Researcher: The target is a phosphohistidine phosphatase, or possibly one domain of it, and the starting design is a 63-residue minibinder.

Target: MKYITLIRHAAAVHDSSYRDYDRPLRQKGIDKARLNTERLTSLGFQPDLIISSPAERALQTAEIFISESGCGLAPEDILQLESLYLPSPGDILECIQDIDERFSDVFLFSHNNGLSWAAQELSDDRSILMPTGAAVRIELNIDSWQDTAFGKGRRLDFLP

Starting design: MTREERELEELKENVRDAVEDAPDNGAAQEARRLYEEFLAAVGAGDRERTRALAAEIILTFDR

In silico complex, binder last:
């Protein structure tokens, strides 16, 4: 069994002085990221790999999880992939297919609308709509990450 | 509260948050317009339209 937890970045500022790539989290987003970190931790979900969009709002969401979950990873352990910046669902699938086989529980931080579509396509739940800061855990019925395909997953927890 | 009632309240909260997160003045106007339609659909008990408007709002704003 492999597990993928898809996480949409938390709420960010909308200030024209920032490039989109550089928009940081606003306080509402920080608070929700902390709340959902606590929820994920209390459910016992701890990643052995974190992958993220390099956008500031996604990195800050992942860093809050690292800081407050006790997962043992550090910010420098985050695997940053440009393909997760405003991705298609196919970009997300390819990212998952390329995960090193030593990992079994992966958190992936990225953006809508690709995340919500990927969550629907990977799982048995076509109704998933991920608001900012949301997390959805998917159990993949695969032996190898490269065998990941749409329809191979079952939705577990959804933290909107 | 029933399961359906809890799910609806959660959806309403998520939609409201997405509307408040909409960027710039043009997107904010469209978000408020869709939100008004969403609330009207909720009040009418129109489940399909409620979910369609929620999807449009949540998927479109603040990527």
């Amino acid at each position: 069994m492999k597990y993928i937890t898809l996480i949409r970045h938390a709420a960010a500022v909308h200030d024209s002085s920032y490039r989109d790539y550089d928009r940081p989290l606003r306080q509402k987003g920080i608070d929700k990221a902390r709340l959902n970190t606590e929820r994920l931790t209390s459910l016992g979900f701890q990643p052995d790999l974190i992958i993220s969009s390099p956008a500031e709002r996604a990195l800050q969401t992942a860093e809050i999880f690292i800081s407050e979950s006790g997962c043992g990873l550090a910010p420098e352990d985050i695997l940053q992939l440009e393909s997760l910046y405003l991705p298609s669902p196919g970009d997300i699938l390819e990212c998952i297919q390329d995960i090193d086989e030593r990992f079994s529980d992966v958190f992936l931080f990225s953006h809508n609308n690709g995340l919500s579509w990927a969550a629907q396509e990977l799982s048995d739940d076509r109704s998933i709509l991920m608001p900012t800061g949301a997390a959805v855990r998917i159990e993949l019925n695969i032996d190898s990450w490269q065998d990941t395909a749409f329809g191979k997953g079952r939705r577990l927890d959804f933290l909107p | 509260m029933t399961r359906e009632e809890r799910e609806l309240e959660e959806l309403k909260e998520n939609v409201r948050d997405a509307v408040e997160d909409a960027p710039d003045n043009g997107a904010a106007q469209e978000a408020r317009r869709l939100y008004e339609e969403f609330l009207a659909a909720v009040g009418a008990g129109d489940r399909e339209r409620t979910r369609a408007l929620a999807a449009e709002i949540i998927l479109t704003f603040d990527r």

How does the binder sit?

Modeller: Its first helix places Asn14 against target Pro131, while Asp17, Glu20 and Asp21 form salt bridges with target Lys28. Pro23, in the following loop, rests on target His14. In the third helix, Ala55, Ile58 and Leu59 meet target Leu129, and the tail, ending in Asp62 and Arg63, reaches target Arg8, His9, Arg23, Arg57 and His111. All the structures and changes in binding here are computed, with no measurement to confirm them.

Researcher: The first round makes Asp21→Val and Tyr35→Leu in the binder. Asp21 pairs with target Arg26 and Lys28 and hydrogen-bonds to target His14, while Tyr35 has no lasting contact. What happens?

Modeller: The variant ranks lower and cannot be placed reliably on the target. Losing an acid beside basic residues may matter, though Tyr35 could also support the binder's fold.

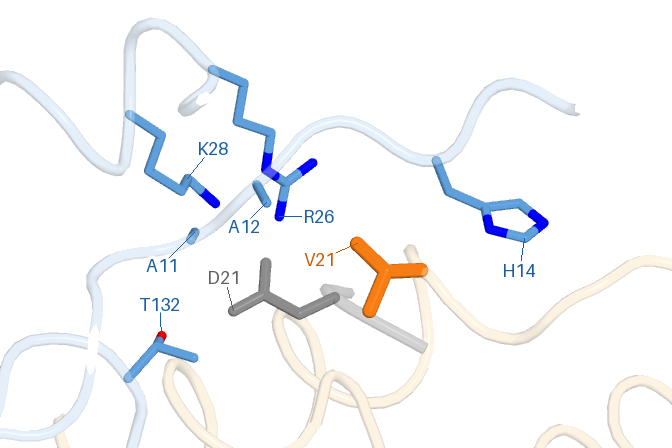
Asp21→Val near target His14, Arg26 and Lys28, with the old side chain gray, the new one orange and target residues blue. Here and below, any dashes link polar atoms that lie close in one sampled model; some don't hold up in repeat predictions, and the text doesn't count them.

Researcher: What about Ala22→Ile with Pro23→Phe? Ala22 grazes target His14, and Pro23 lies against it.

Modeller: Predicted binding is greatly reduced, and the docking is uncertain. This short loop may need proline's rigidity or lack room for larger side chains.

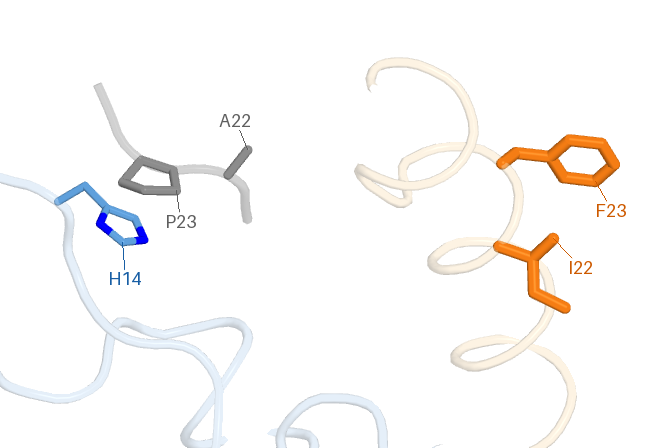
Ala22→Ile and Pro23→Phe beside target His14, overlaid on the earlier pose.

Researcher: Next are Glu9→Arg and Asp62→Glu. Glu9 has no regular partner. Asp62 hydrogen-bonds to target Arg8 and His14 and forms a salt bridge with target Arg23.

Modeller: Predicted binding is essentially unchanged, so the starting design stays. Glu62 keeps those bonds and touches target His9, although binder Phe61 loses its backbone bond to Arg8. Arg9 finds no partner. Either acid seems to suit position 62.

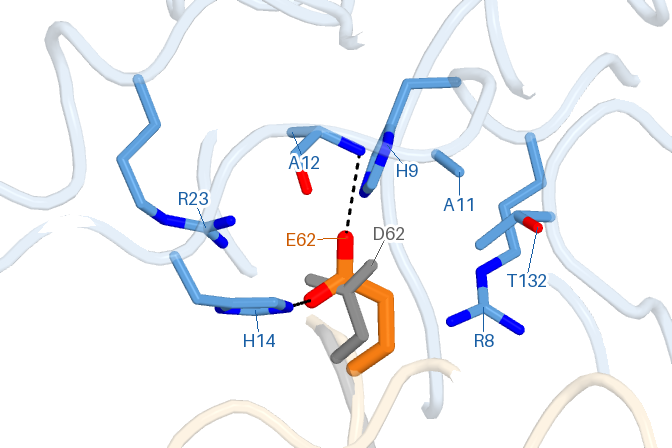
Asp62→Glu among target Arg8, His9, His14 and Arg23.

Researcher: And Asn14→Ser with Arg63→Trp? Asn14 touches target Pro131, and Arg63 hydrogen-bonds to target His9, Arg57, His111 and Asn112.

Modeller: Predicted affinity increases greatly, making this the best design so far. Ser14 still meets Pro131. Trp63 keeps the backbone bonds to His9 and Arg57 and lies against target Asn112 and Asn113. The smaller serine may fit more easily, or the indole may add useful surface, but neither is isolated.

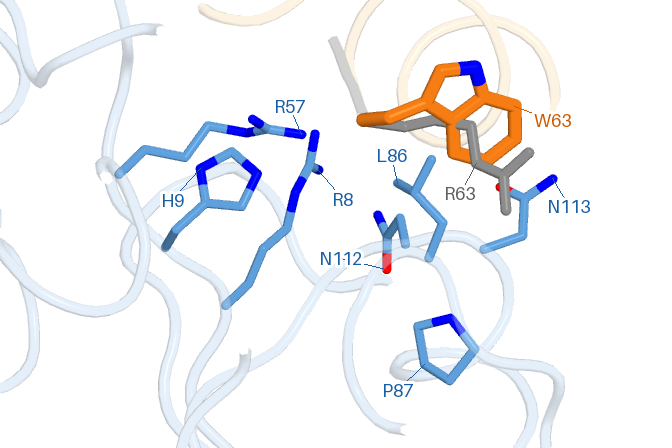
Arg63→Trp near target His9, Arg57, Asn112 and Asn113.

Researcher: On that design come Asp17→Gln and Trp63→Arg. Asp17 forms a salt bridge with target Lys28, and Trp63 sits against target Asn112 and Asn113.

Modeller: This ranks much higher and is carried forward. Gln17 hydrogen-bonds to target Lys32 and touches Pro131, Arg63 again bonds to target His111, and binder Arg3 gains a bond to the backbone of target Asp124. With arginine restored, only Ser14 and Gln17 differ from the start, so together they account for the gain over it, perhaps by reseating the first helix.

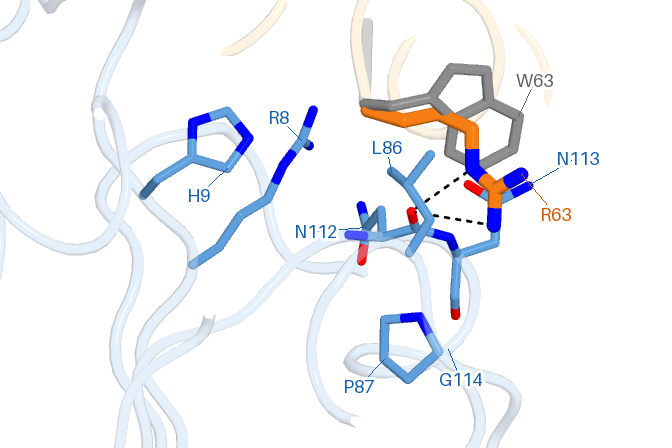
Trp63→Arg near target His9, Asn112 and Asn113.

Researcher: How do Arg3→Asn and Phe61→Pro fare? Arg3 holds the backbone of target Asp124, and Phe61 now has no consistent contact.

Modeller: The pair is predicted to be very harmful. The binder shifts, Asn3 has no partner, Pro61 only brushes target Asn112 and Asn113, and binder Glu10 loses its salt bridge to target Arg155. Asparagine may be too short, and proline may distort the start of the tail.

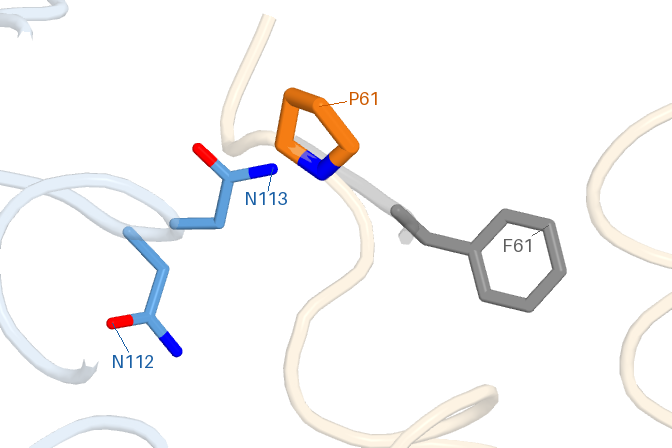
Phe61→Pro near target Asn112 and Asn113, with the old binder overlaid on the new pose.

Researcher: Take Ala22→Glu with Arg63→Asn. Ala22's backbone bonds to target Arg26, and Arg63 bonds to target His9, His111 and Asn112.

Modeller: The calculation strongly disfavors them. Glu22 hardly reaches Arg26, despite their opposite charges. Asn63 moves to target Ala11, Ala12 and Thr132, and binder Asp62 loses its bond to target Arg8. A short side chain at 63 may let the tail slip.

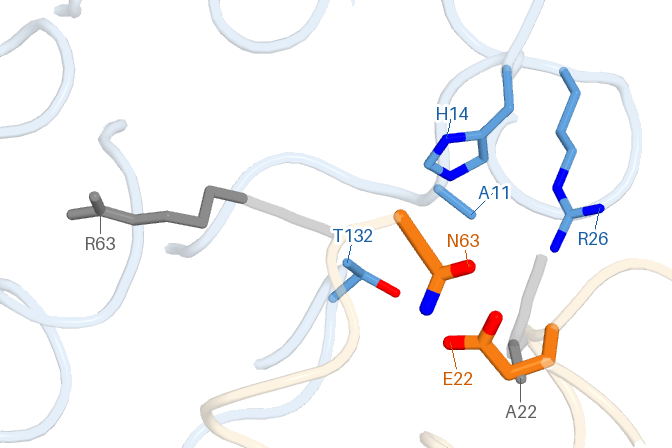
Ala22→Glu and Arg63→Asn near target Ala11, Arg26 and Thr132, with the old binder overlaid on the new pose.

Researcher: What of Glu7→Trp and Ala22→Leu? Glu7 touches target Ser127 and sits near the like-charged Asp125, while Ala22 has its bond to target Arg26.

Modeller: Predicted affinity decreases sharply. Trp7 hydrogen-bonds to Ser127, but Leu22 loses Arg26, and binder Arg3 lets go of target Asp124. Any relief of charge repulsion seems outweighed, possibly by bulk at either position.

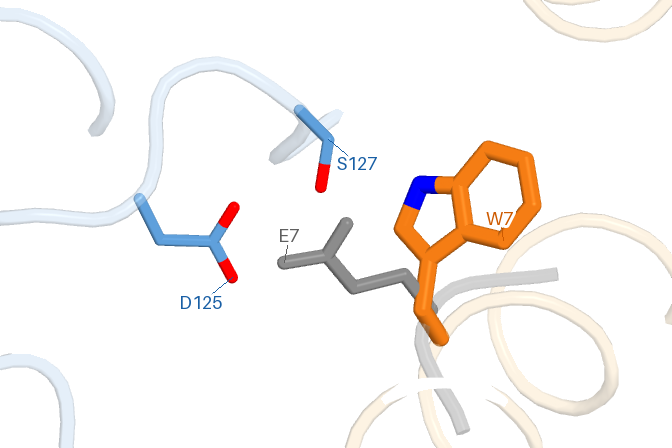
Glu7→Trp beside target Asp125 and Ser127.

Researcher: Then Glu10→Leu and Arg63→Gln. Glu10 pairs with target Arg155, touches Phe158 and lies near Asp125. Arg63 bonds to target His9, His111 and Asn112.

Modeller: This ranks far below the best design so far. Leu10 meets target Phe158 and Pro160 but cannot form the salt bridge, and Gln63 makes only glancing contacts. The added hydrophobic contact probably fails to repay the lost polar ones.

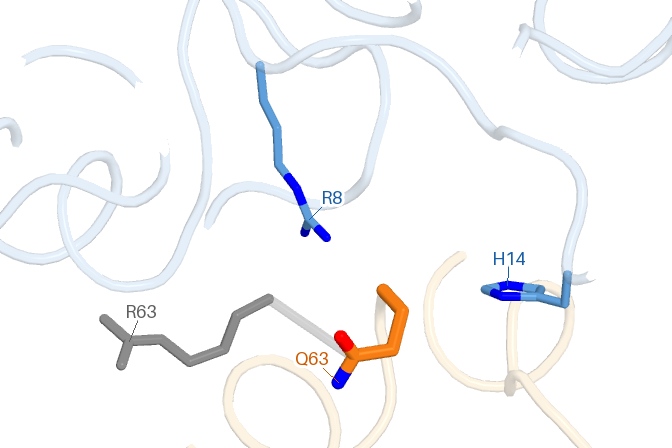
Arg63→Gln near target Arg8 and His14, with the old binder overlaid on the new pose.

Researcher: And Arg3→Ser with Ala22→Gln, at the residues bonded to target Asp124 and Arg26, respectively?

Modeller: Predicted binding is reduced. Ser3 has no stable contact, and Gln22 only skims Arg26. Every larger residue tried at 22 has come with a loss, which suggests a tight spot, though each had a companion substitution.

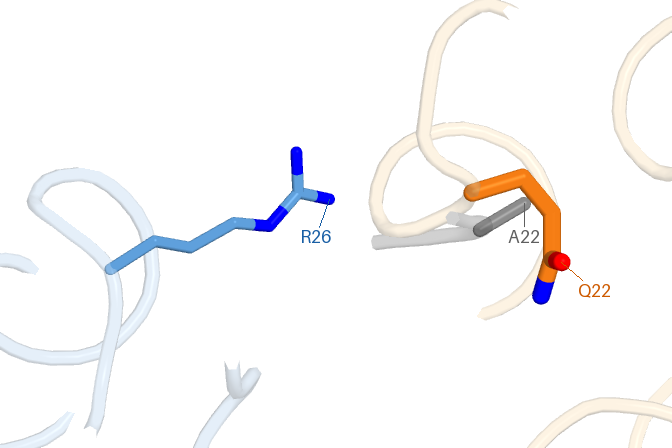
Ala22→Gln beside target Arg26.

Researcher: Consider Asp21→Ala and Asp24→Phe. Asp21 now touches target Ala11, pairs with Lys32 and hydrogen-bonds to Thr132. Asp24 pairs with target Arg26.

Modeller: The variant ranks lower. Ala21 makes a backbone bond to Arg26, but Phe24 finds no partner and the salt bridges of both acids are gone. This basic patch of the target appears to prefer carboxylates.

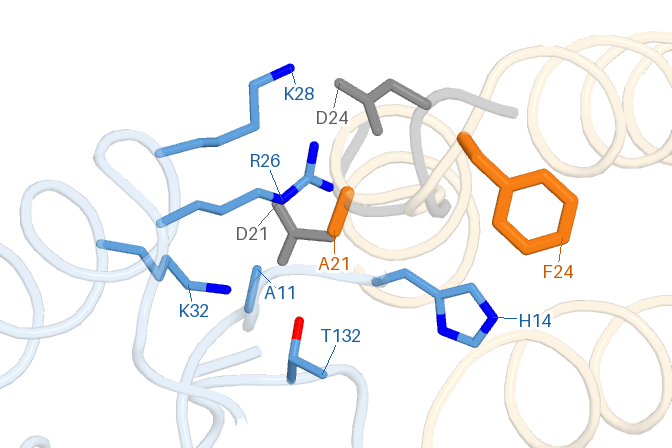
Asp21→Ala and Asp24→Phe near target Arg26, Lys32 and Thr132.

Researcher: What about Leu11→Arg and Ala31→Ile? Leu11 lightly touches target Ser127 and Leu129. Ala31, in the second helix, has no persistent target contact.

Modeller: They are predicted to be helpful, and this becomes the best design so far. Arg11 only grazes Ser127 and Ile31 has no target partner, so their own contacts do not explain it. The effect may be indirect: binder Ser14 gains a bond to the backbone of target Leu129, Leu59 bonds to target Asn113, and Arg63 meets target Leu86.

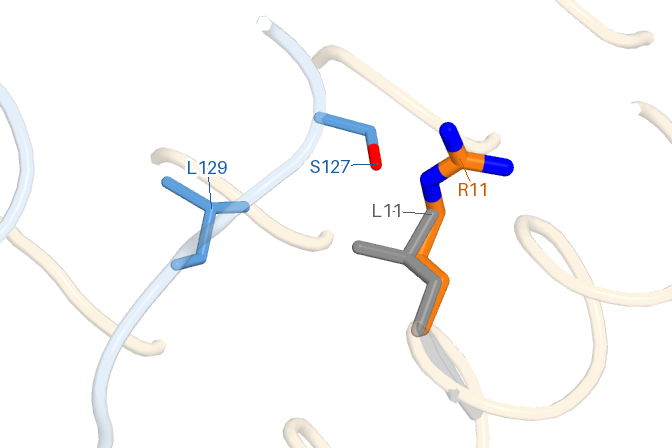
Leu11→Arg near target Ser127 and Leu129.

Researcher: From there, Asp62→Asn and Arg63→Leu. Asp62 engages target Arg8, His14 and Arg23. Arg63 bonds to target His9, Arg57, His111 and Asn112 and touches Leu86.

Modeller: Predicted affinity decreases. Asn62 stays on His14 but loses Arg8 and the Arg23 salt bridge, while Leu63 makes only faint contacts. The tail probably benefits from an acid at 62 and a large side chain at 63.

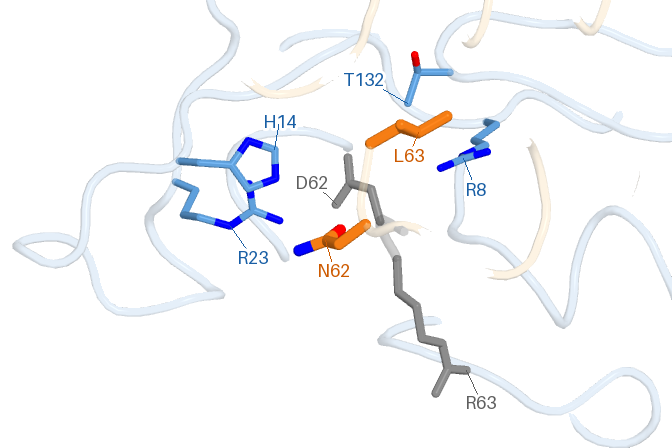
Asp62→Asn and Arg63→Leu near target Arg8, His14 and Arg23, with the old binder overlaid on the new pose.

Researcher: How about Arg3→Tyr and Ala54→Val? Arg3 bonds to target Asp124, and Ala54 just brushes target Leu129.

Modeller: The calculation disfavors this pair. Val54 sits more fully against Leu129, but Tyr3 only skims target Asp125, and binder Ser14 loses its bond to Leu129. Like asparagine and serine, tyrosine misses Asp124, so arginine's reach and charge may suit this acidic loop.

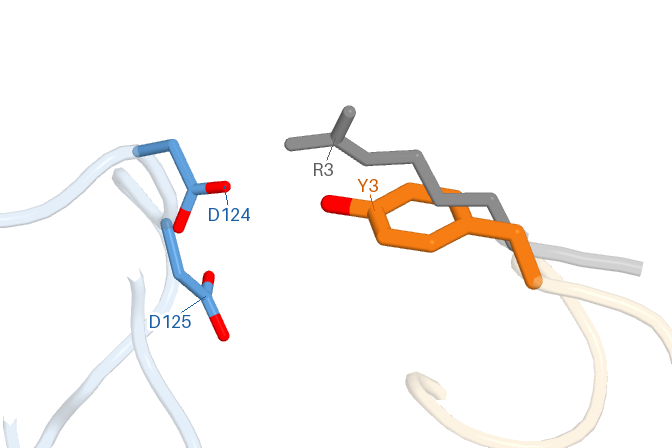
Arg3→Tyr near target Asp124 and Asp125.

Researcher: Next, Glu13→Arg and Pro23→Met. Glu13 rests on target Pro160, and Pro23 on target His14.

Modeller: Predicted binding is much reduced, and no dependable pose emerges. Flexible methionine may fail to hold the loop's shape, though the charge reversal at 13 could contribute.

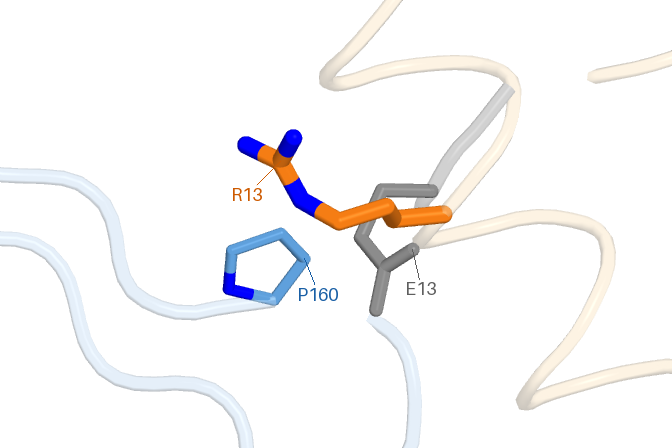
Glu13→Arg beside target Pro160.

Researcher: And Glu10→Phe with Pro23→Phe? Glu10 meets target Arg155 and Phe158, and Pro23 meets target His14.

Modeller: This ranks far lower, with the binder's placement unresolved. Phenylalanine cannot form Glu10's salt bridge. Every variant lacking Pro23 also lacks a reliable pose, which points to the proline, although it is never changed alone.

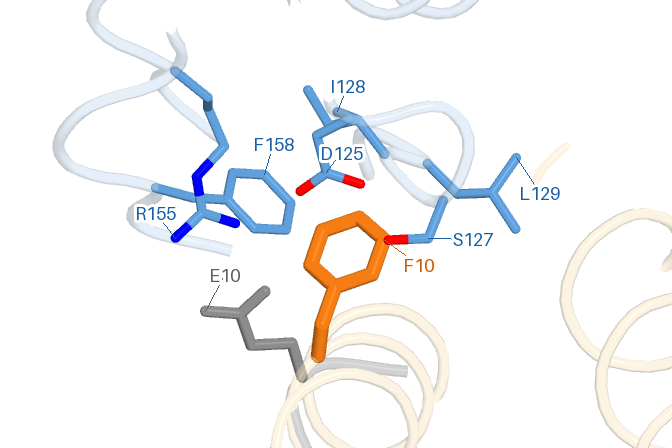
Glu10→Phe near target Arg155 and Phe158, overlaid on the earlier pose.

Researcher: Which design is best overall?

Modeller: The one carrying Leu11→Arg, Asn14→Ser, Asp17→Gln and Ala31→Ile. It ranks far above the start, and its interface is predicted with confidence.

Final design: MTREERELEERKESVRQAVEDAPDNGAAQEIRRLYEEFLAAVGAGDRERTRALAAEIILTFDR

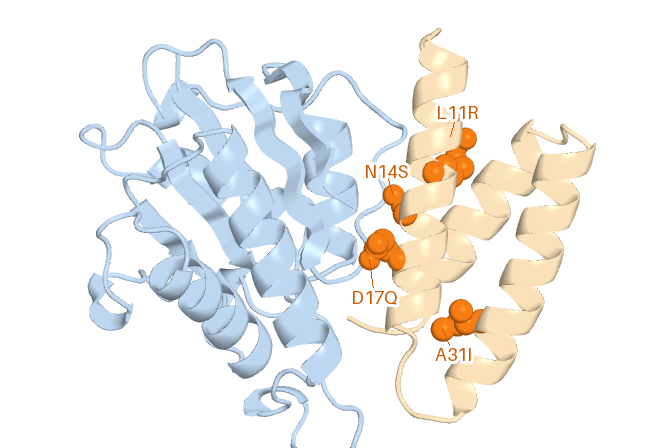
The final complex, with the target pale blue, the binder pale orange and side chains that differ from the start as orange spheres.

Researcher: So what does this target want from a binder?

Modeller: Along the first helix, the predictions favor small, polar Ser14 together with neutral Gln17 beside target Pro131, long, basic Arg3 toward target Asp124, and acidic Glu10 against target Arg155. Arg11 and Ile31 are favored as a pair, for unclear reasons. Around the following loop, they favor acids at 21 and 24 facing target Lys32 and Arg26, with small Ala22 and rigid Pro23 between them. Nonpolar Ala55, Ile58 and Leu59 cover target Leu129, though none is varied. The tail does best with aspartate or glutamate at 62 for target Arg23 and a large residue at 63, where both arginine and tryptophan keep a backbone bond to target His9.

The predictions argue against enlarging Ala22, replacing Pro23 or Arg3, shortening residue 63, and trading salt-bridging acids for hydrophobic side chains. Because the substitutions come in pairs, each single-position preference remains an inference.